# Side-chain swaps in a minibinder for a Corynebacterium protein

The target is a putative bacterial sensory transduction regulator from Corynebacterium.

Target sequence: MSLPPVTNDRIEMALDSMGLHYERQSETVTQFSFDNATIVCATYPENALLHFFGMWHAVIGDDVLPDVTEFVASLNWNHFVPKHGVAISDDHRATVTADYYVFTNTGLSDDQLGMVVESSIRNIMLSFKDCEDRFPQLVHWTLVEEGA

Starting binder: MDYEEFLEYKENAYKRLGERLRELHRHGFSRENVEFFKDFAQEIFEEIVEEMEEEDGDVDVDEYLDEFDREVDKVLEELFKKR

Folding the sequences together gives this model.
């Protein structure tokens, strides 16, 4: 008996059960935000992949960018997964990112899907909390310590 | 990162990887799903070992990658032989 395919509808049901508010960007892209970060969940049915992509909301100026870049590299050394980076957007703004991929070739049960959705979000948010602990001067939102 | 820190990272990485592989297996993920996670983790491990080689030329990248494969394969064989 094959397991059901992973779809964004099923991912959104898992987010609903976690009490998270999301926005459907397309049939394969779901986005949700906390005060401190935005997470994108994308499915790639052709490649049997589920991708979690986190973007930390801190504004990273040129004066702190070298320190942030060094710290982000240390997150890869210390946490192992997700994979952390610093991305430059179209407006030349630096953003701390986190990536995690799940292979869904045969589908996933609801329990398996729930486990990977919850654990992926939790791990990404823990990494951003570490960034906030290291760079408290970059924290500009009022609810980060309650929602992290 | 100096060589002592790298050795500590390596020991912790194997521990964390083993825990994650066992967790995936416990939740009924197929061998294919679990091996995909190994491949993802290997890519991260390789980048770190290559960075260490650039800072300390005594680091043999191929030797550490071979060790990674052997250690992870031991865990995978244990998990899937008992099924």
């Amino acid at each position: 008996m094959s397991l059901p395919p992973v779809t964004n509808d099923r991912i959104e049901m898992a987010l609903d059960s976690m009490g998270l508010h999301y926005e459907r960007q397309s049939e394969t892209v779901t986005q949700f935000s906390f005060d401190n970060a935005t997470i994108v969940c994308a499915t790639y049915p052709e490649n049997a992949l589920l991708h979690f992509f986190g973007m930390w909301h801190a504004v990273i100026g040129d004066d702190v960018l070298p320190d942030v870049t060094e710290f982000v590299a240390s997150l890869n050394w210390n946490h192992f997964v997700p994979k952390h980076g610093v991305a430059i957007s179209d407006d030349h703004r630096a953003t701390v990112t986190a990536d995690y991929y799940v292979f869904t070739n045969t589908g996933l049960s609801d329990d398996q899907l729930g486990m990977v959705v919850e654990s992926s979000i939790r791990n990404i948010m823990l990494s951003f909390k570490d960034c906030e602990d290291r760079f408290p001067q970059l924290v500009h939102w009022t609810l980060v310590e309650e929602g992290a | 990162m100096d060589y002592e820190e790298f050795l500590e990272y390596k020991e912790n990485a194997y521990k964390r990887l083993g825990e994650r592989l066992r967790e995936l297996h416990r939740h009924g993920f197929s061998r294919e799903n679990v091996e995909f996670f190994k491949d993802f983790a290997q890519e991260i491990f390789e980048e770190i070992v290559e960075e260490m080689e650039e800072e300390d030329g005594d680091v043999d990248v191929d030797e550490y990658l071979d060790e990674f494969d052997r250690e992870v394969d031991k865990v995978l064989e244990e998990l899937f032989k008992k099924r």

All structures here, and the direction of every change in binding, are computed predictions that no experiment has confirmed.

## The target's Y100–F103 strand and its surroundings

Q: In trial 1, the binder's F37, in helix 2, packs against the target's V81 and Y100. What does F37Q do?

A: The swap is predicted to stabilize the complex and enters the working design. Q37 hydrogen-bonds to the backbone of target Y101, and the binder's N12 and A13 gain bonds to target N78, although some contact with Y100 is lost. An amide probably suits this strand because it can pair with backbone groups, as a phenyl ring cannot.

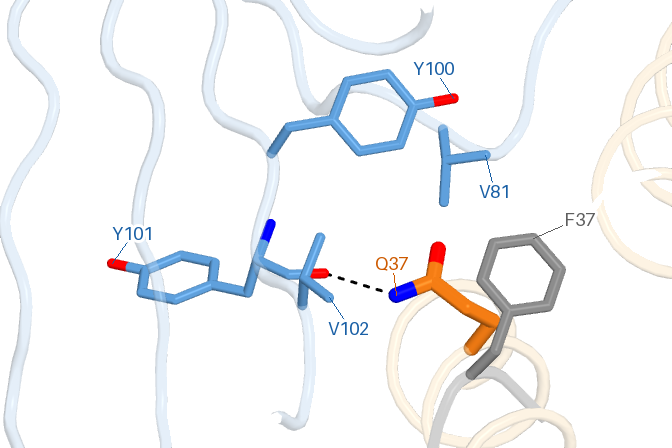
F37Q near target V81, Y100, Y101 and V102, with the old side chain gray, the new one orange and target residues blue. Throughout, dashed lines are the polar contacts of just the one model drawn; the text goes by what most predictions agree on, which may be fewer bonds.

Q: Trial 2 combines E32D and F36Y in helix 2. E32 rests on target F103, and F36 on L49, Y101, V102 and F103. How does the pair fare?

A: It is far less likely to bind, by the model. D32 still touches F103, but Y36 loses V102, and the new bonds to N78 disappear. A hydroxyl may fit this hydrophobic patch poorly, though the shorter acid could also be responsible.

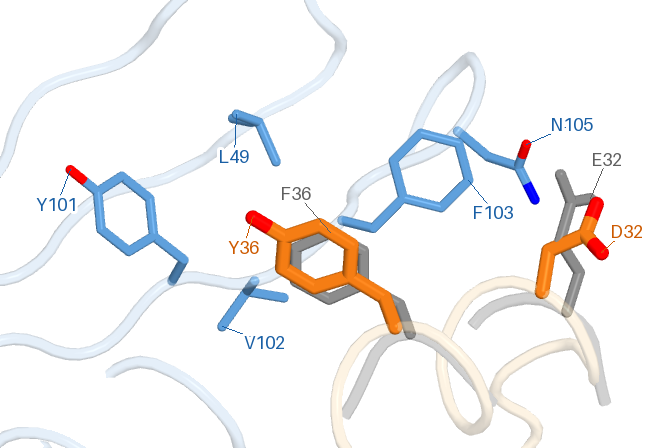
F36Y and E32D beside target L49, Y101, V102, F103 and N105.

Q: The binder's R20, in helix 1, lies on target Y100 and hydrogen-bonds to S119 and S120. What follows from R20G in trial 3?

A: A much weaker binder is expected. G20 has no lasting contact with the target. Glycine gives up arginine's reach and hydrogen-bond donors, and may also loosen the helix.

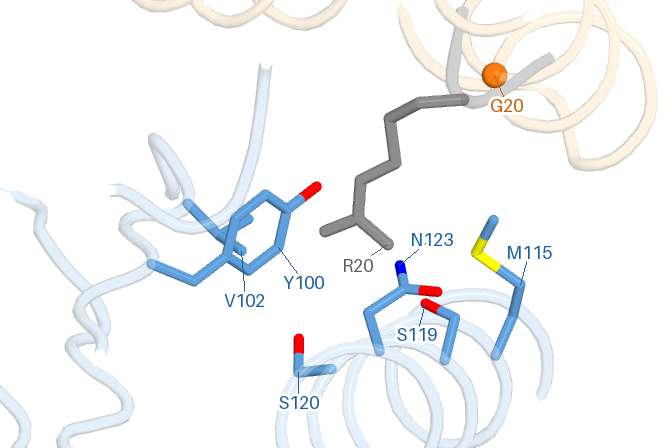
R20G with target Y100, V102, M115, S119, S120 and N123.

## Around the target's W77–K83 segment and M115

Q: Trial 4 makes E47Q in helix 2 and F68Y in helix 3. E47 forms a salt bridge with target K83, and F68 touches target F80. What happens?

A: The variant is inferior by the score. Y68 stays on F80, while Q47 lets go of K83 and the N12 and A13 contacts with N78 vanish. Losing the charge pair is a plausible cause, but the swaps are not separated.

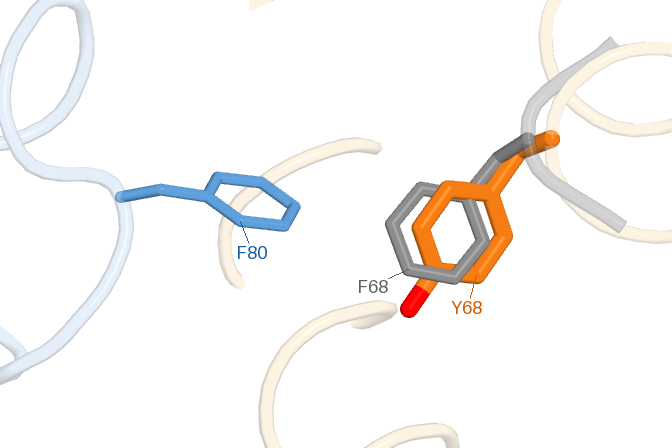
F68Y next to target F80.

Q: Trial 5 pairs R20K with A41S in helix 2. R20 spans target Y100, S119 and S120, while A41 only grazes F80 and V81. Does the prediction move?

A: Yes, the pair is predicted to destabilize the complex. K20 hydrogen-bonds to Y100 but loses both serines, S41 settles against F80, and contacts with N78 drop away. Lysine keeps the charge yet may not reproduce arginine's spread of hydrogen bonds. S41 could contribute too.

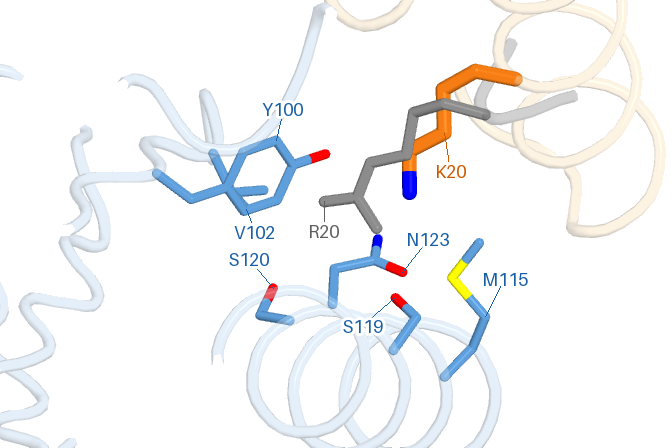
R20K with target Y100, V102, M115, S119, S120 and N123.

Q: The binder's F45, in helix 2, leans on target F80. What about F45Y in trial 6?

A: Predicted binding is essentially unchanged, so the working design keeps F45. Y45 holds F80 and also reaches W77. The site seems to have room for a hydroxyl without rewarding it.

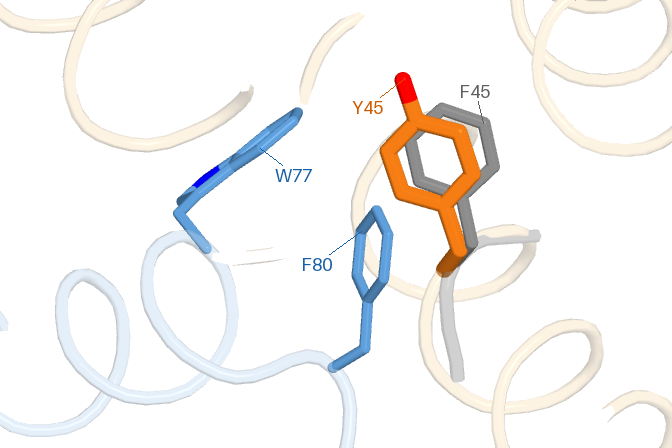
F45Y beside target W77 and F80.

Q: Trial 7 combines R20K and E47Q, changing the residues that bond to the target's S119 and S120 and to its K83. What is the result?

A: This variant is expected to be a weaker binder. K20 lies on Y100 without the serine bonds, Q47 hardly reaches K83, and N78 again loses contacts. Both swaps remove polar links, but neither is tested alone, so their shares are unknown.

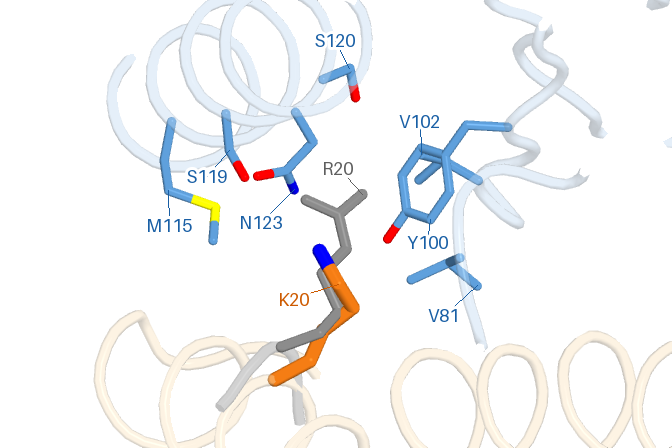
R20K with target V81, Y100, V102, M115, S119, S120 and N123.

Q: In helix 1, the binder's F6 sits against target W77. How does F6V fare in trial 8?

A: It is about level by the score and is not kept. V6 no longer holds W77, nor does the binder's M1, but F45 now touches it. Other side chains may cover W77 well enough to make F6 dispensable.

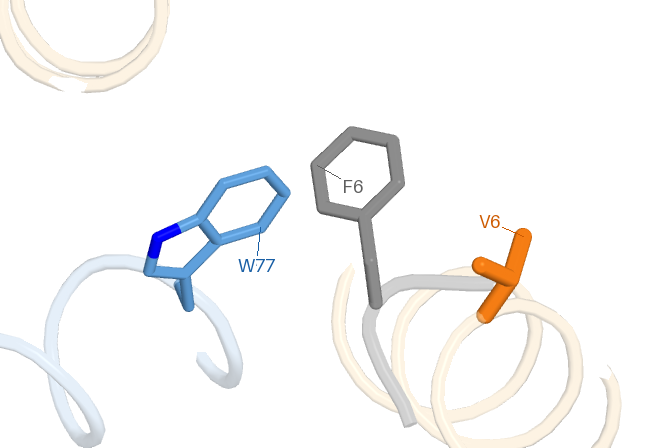
F6V near target W77.

Q: Trial 9 joins E23A in helix 1 with A41S. E23 packs on target M115 and forms a salt bridge with R122, while A41 brushes F80 and V81. What is predicted?

A: The model finds the pair much less likely to bind. A23 loses the bridge and scarcely meets M115, and S41 remains marginal. A new bond from the binder's H27 to target D111 does not compensate. Shortening E23 is the likelier cause, though A41S is not cleared.

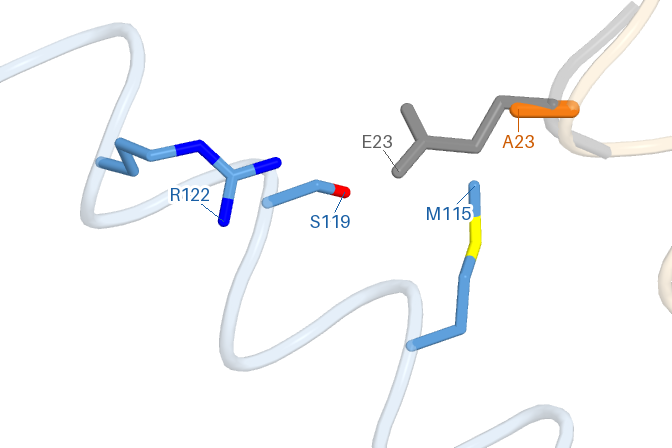
E23A with target M115, S119 and R122.

Q: Trial 10 returns to F45, which rests on target F80. What does F45H do?

A: The score hardly moves, and F45 stays. H45 keeps the F80 contact, and H27 bonds to D111. Together with F45Y, this suggests that several kinds of ring serve here.

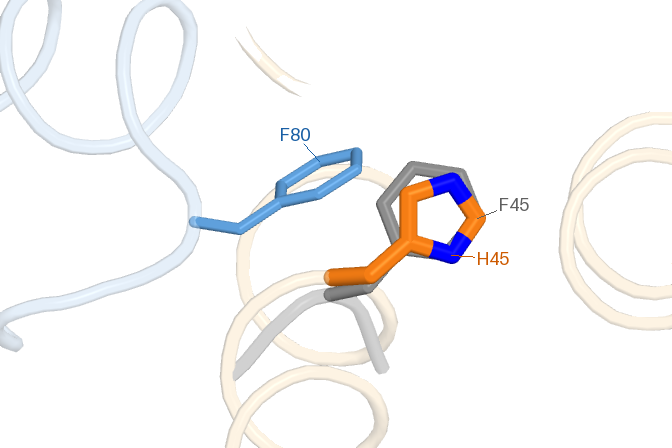
F45H next to target F80.

Q: Trial 11 makes L24Y in helix 1 and I44V in helix 2. L24 touches target M115, and I44 touches F80, V81 and K83. How do they fare?

A: The pair is superior by the score, and both swaps join the working design. Y24 hydrogen-bonds to Y100 and covers M115 and V116, while V44 exchanges V81 for N76. R20 leaves the serines to bond with Y100 and the V81 backbone. Tyrosine's mix of packing and hydrogen bonding may explain the gain, but neither swap can be credited alone.

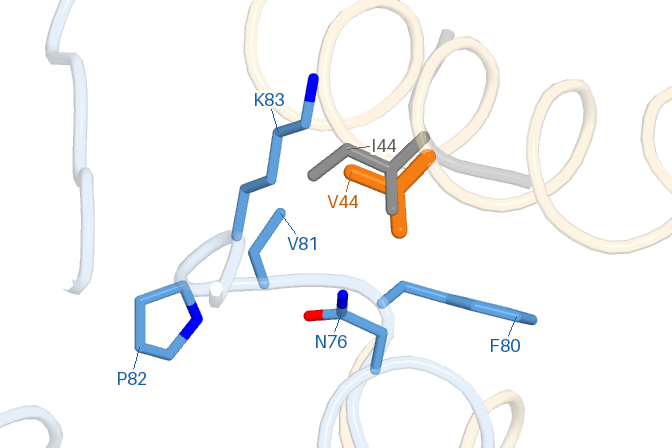
I44V among target N76, F80, V81, P82 and K83.

## The binder's first helix and the loop after it

Q: The binder's Y9 packs against target S74, W77 and N78. What comes of Y9V in trial 12?

A: Binding is expected to weaken. V9 keeps W77 and N78 but misses S74, and N12 loses its bond to N78. Valine is probably too short to cover this helical surface, and it also favors helices less.

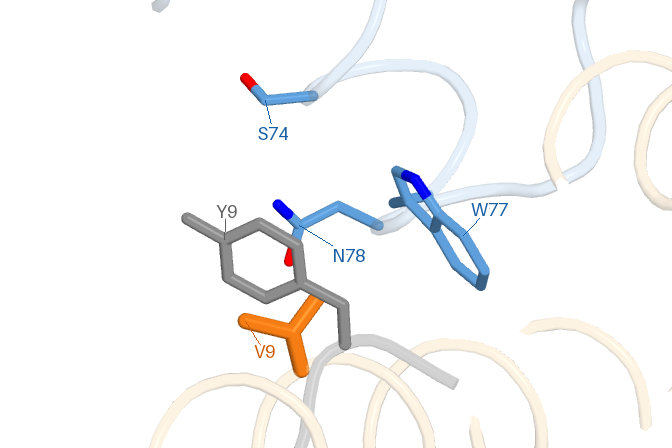
Y9V with target S74, W77 and N78.

Q: The binder's loop residue F29 nestles among target L108, Q112, M115 and V116. What does F29E do in trial 13?

A: It is predicted to destabilize the complex severely. The model cannot place this variant reliably, so its contacts are unknown. Burying a charge in a largely hydrophobic site is probably costly.

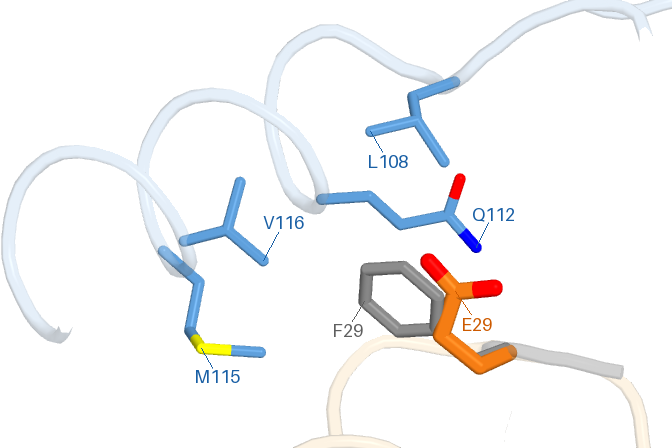
F29E laid onto the earlier design's pose, with target L108, Q112, M115 and V116.

Q: The next binder residue, S30, has no steady contact with the target. What about S30A in trial 14?

A: The variant is more likely to bind, by the model, and becomes the working design. A30 makes no steady contact either, but the binder's N33 gains a bond to the backbone of target F103. The loop may shift favorably, though direct contacts do not explain the gain.

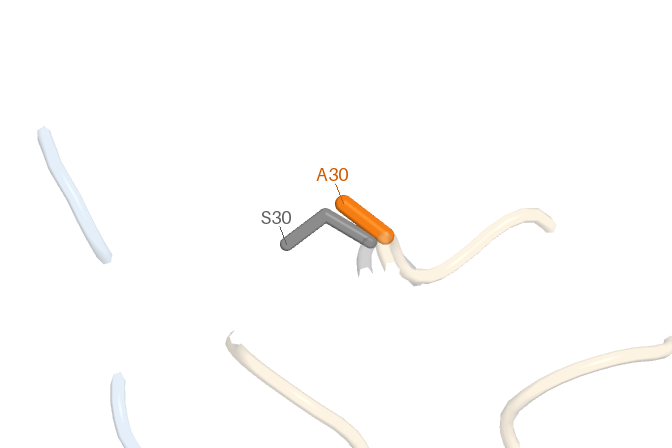
S30A, with no target residue close enough to be drawn.

Q: The binder's Y14, in helix 1, lies against target F80. How does Y14H fare in trial 15?

A: It is far inferior by the score, and no trustworthy bound arrangement emerges. The smaller, more polar ring may cover F80 poorly or weaken the binder's own packing.

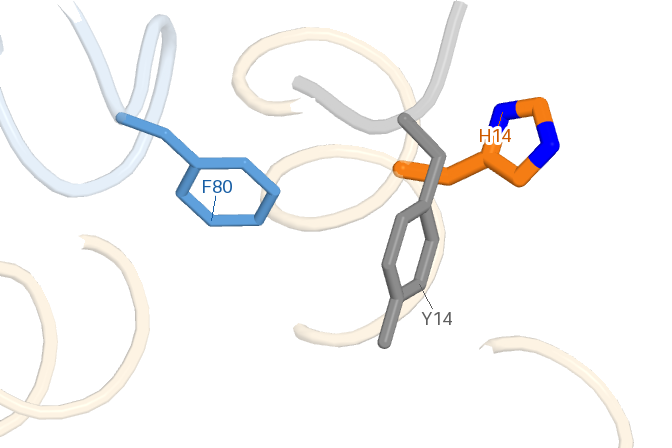
Y14H laid onto the earlier design's pose, with target F80.

Q: The binder's R16 hydrogen-bonds to the backbone of target N78 and both bonds to and packs on H79. What follows from R16M in trial 16?

A: A far weaker binder is expected. M16 only skims N78 and H79. Methionine is long but lacks side-chain hydrogen-bond donors, which this polar spot appears to need.

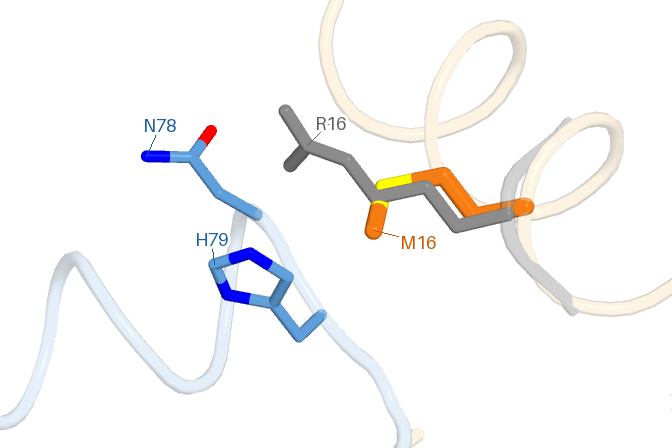
R16M beside target N78 and H79.

## What this target wants

The best design, from trial 14, carries F37Q, L24Y, I44V and S30A and is expected to be a much stronger binder than the start.

Final binder: MDYEEFLEYKENAYKRLGERLREYHRHGFARENVEFQKDFAQEVFEEIVEEMEEEDGDVDVDEYLDEFDREVDKVLEELFKKR

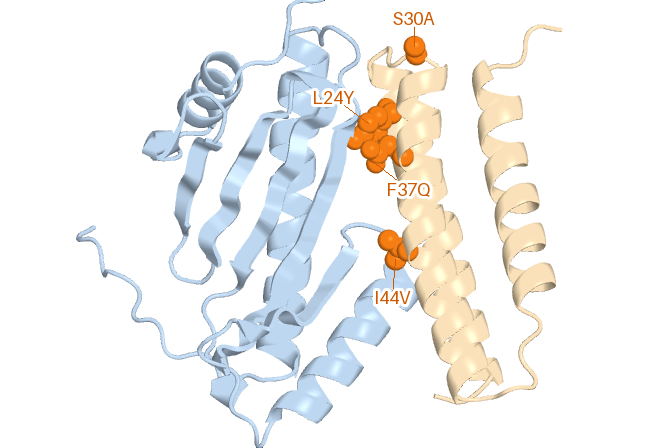
The final complex, target pale blue and binder pale orange, with side chains that differ from the start as orange spheres.

The predictions favor large rings at binder positions 9, 14 and 29: Y9 over the target's S74, W77 and N78, Y14 on F80, and F29 among L108, M115 and V116. They favor hydrogen-bonding side chains nearby, with R16 at target N78 and H79, R20 at V81 and Y100, and Q37 at the Y101 backbone. Alanine is preferred to serine at binder position 30.

Paired swaps give less certain support to the binder's Y24 with V44, and to keeping F36 on the target's strand, E23 by M115 and E47 opposite K83. Binder position 6 tolerates valine, and position 45 accepts tyrosine or histidine. The model argues against an acid at 29, smaller residues at 9 and 14, and removing either arginine at 16 or 20.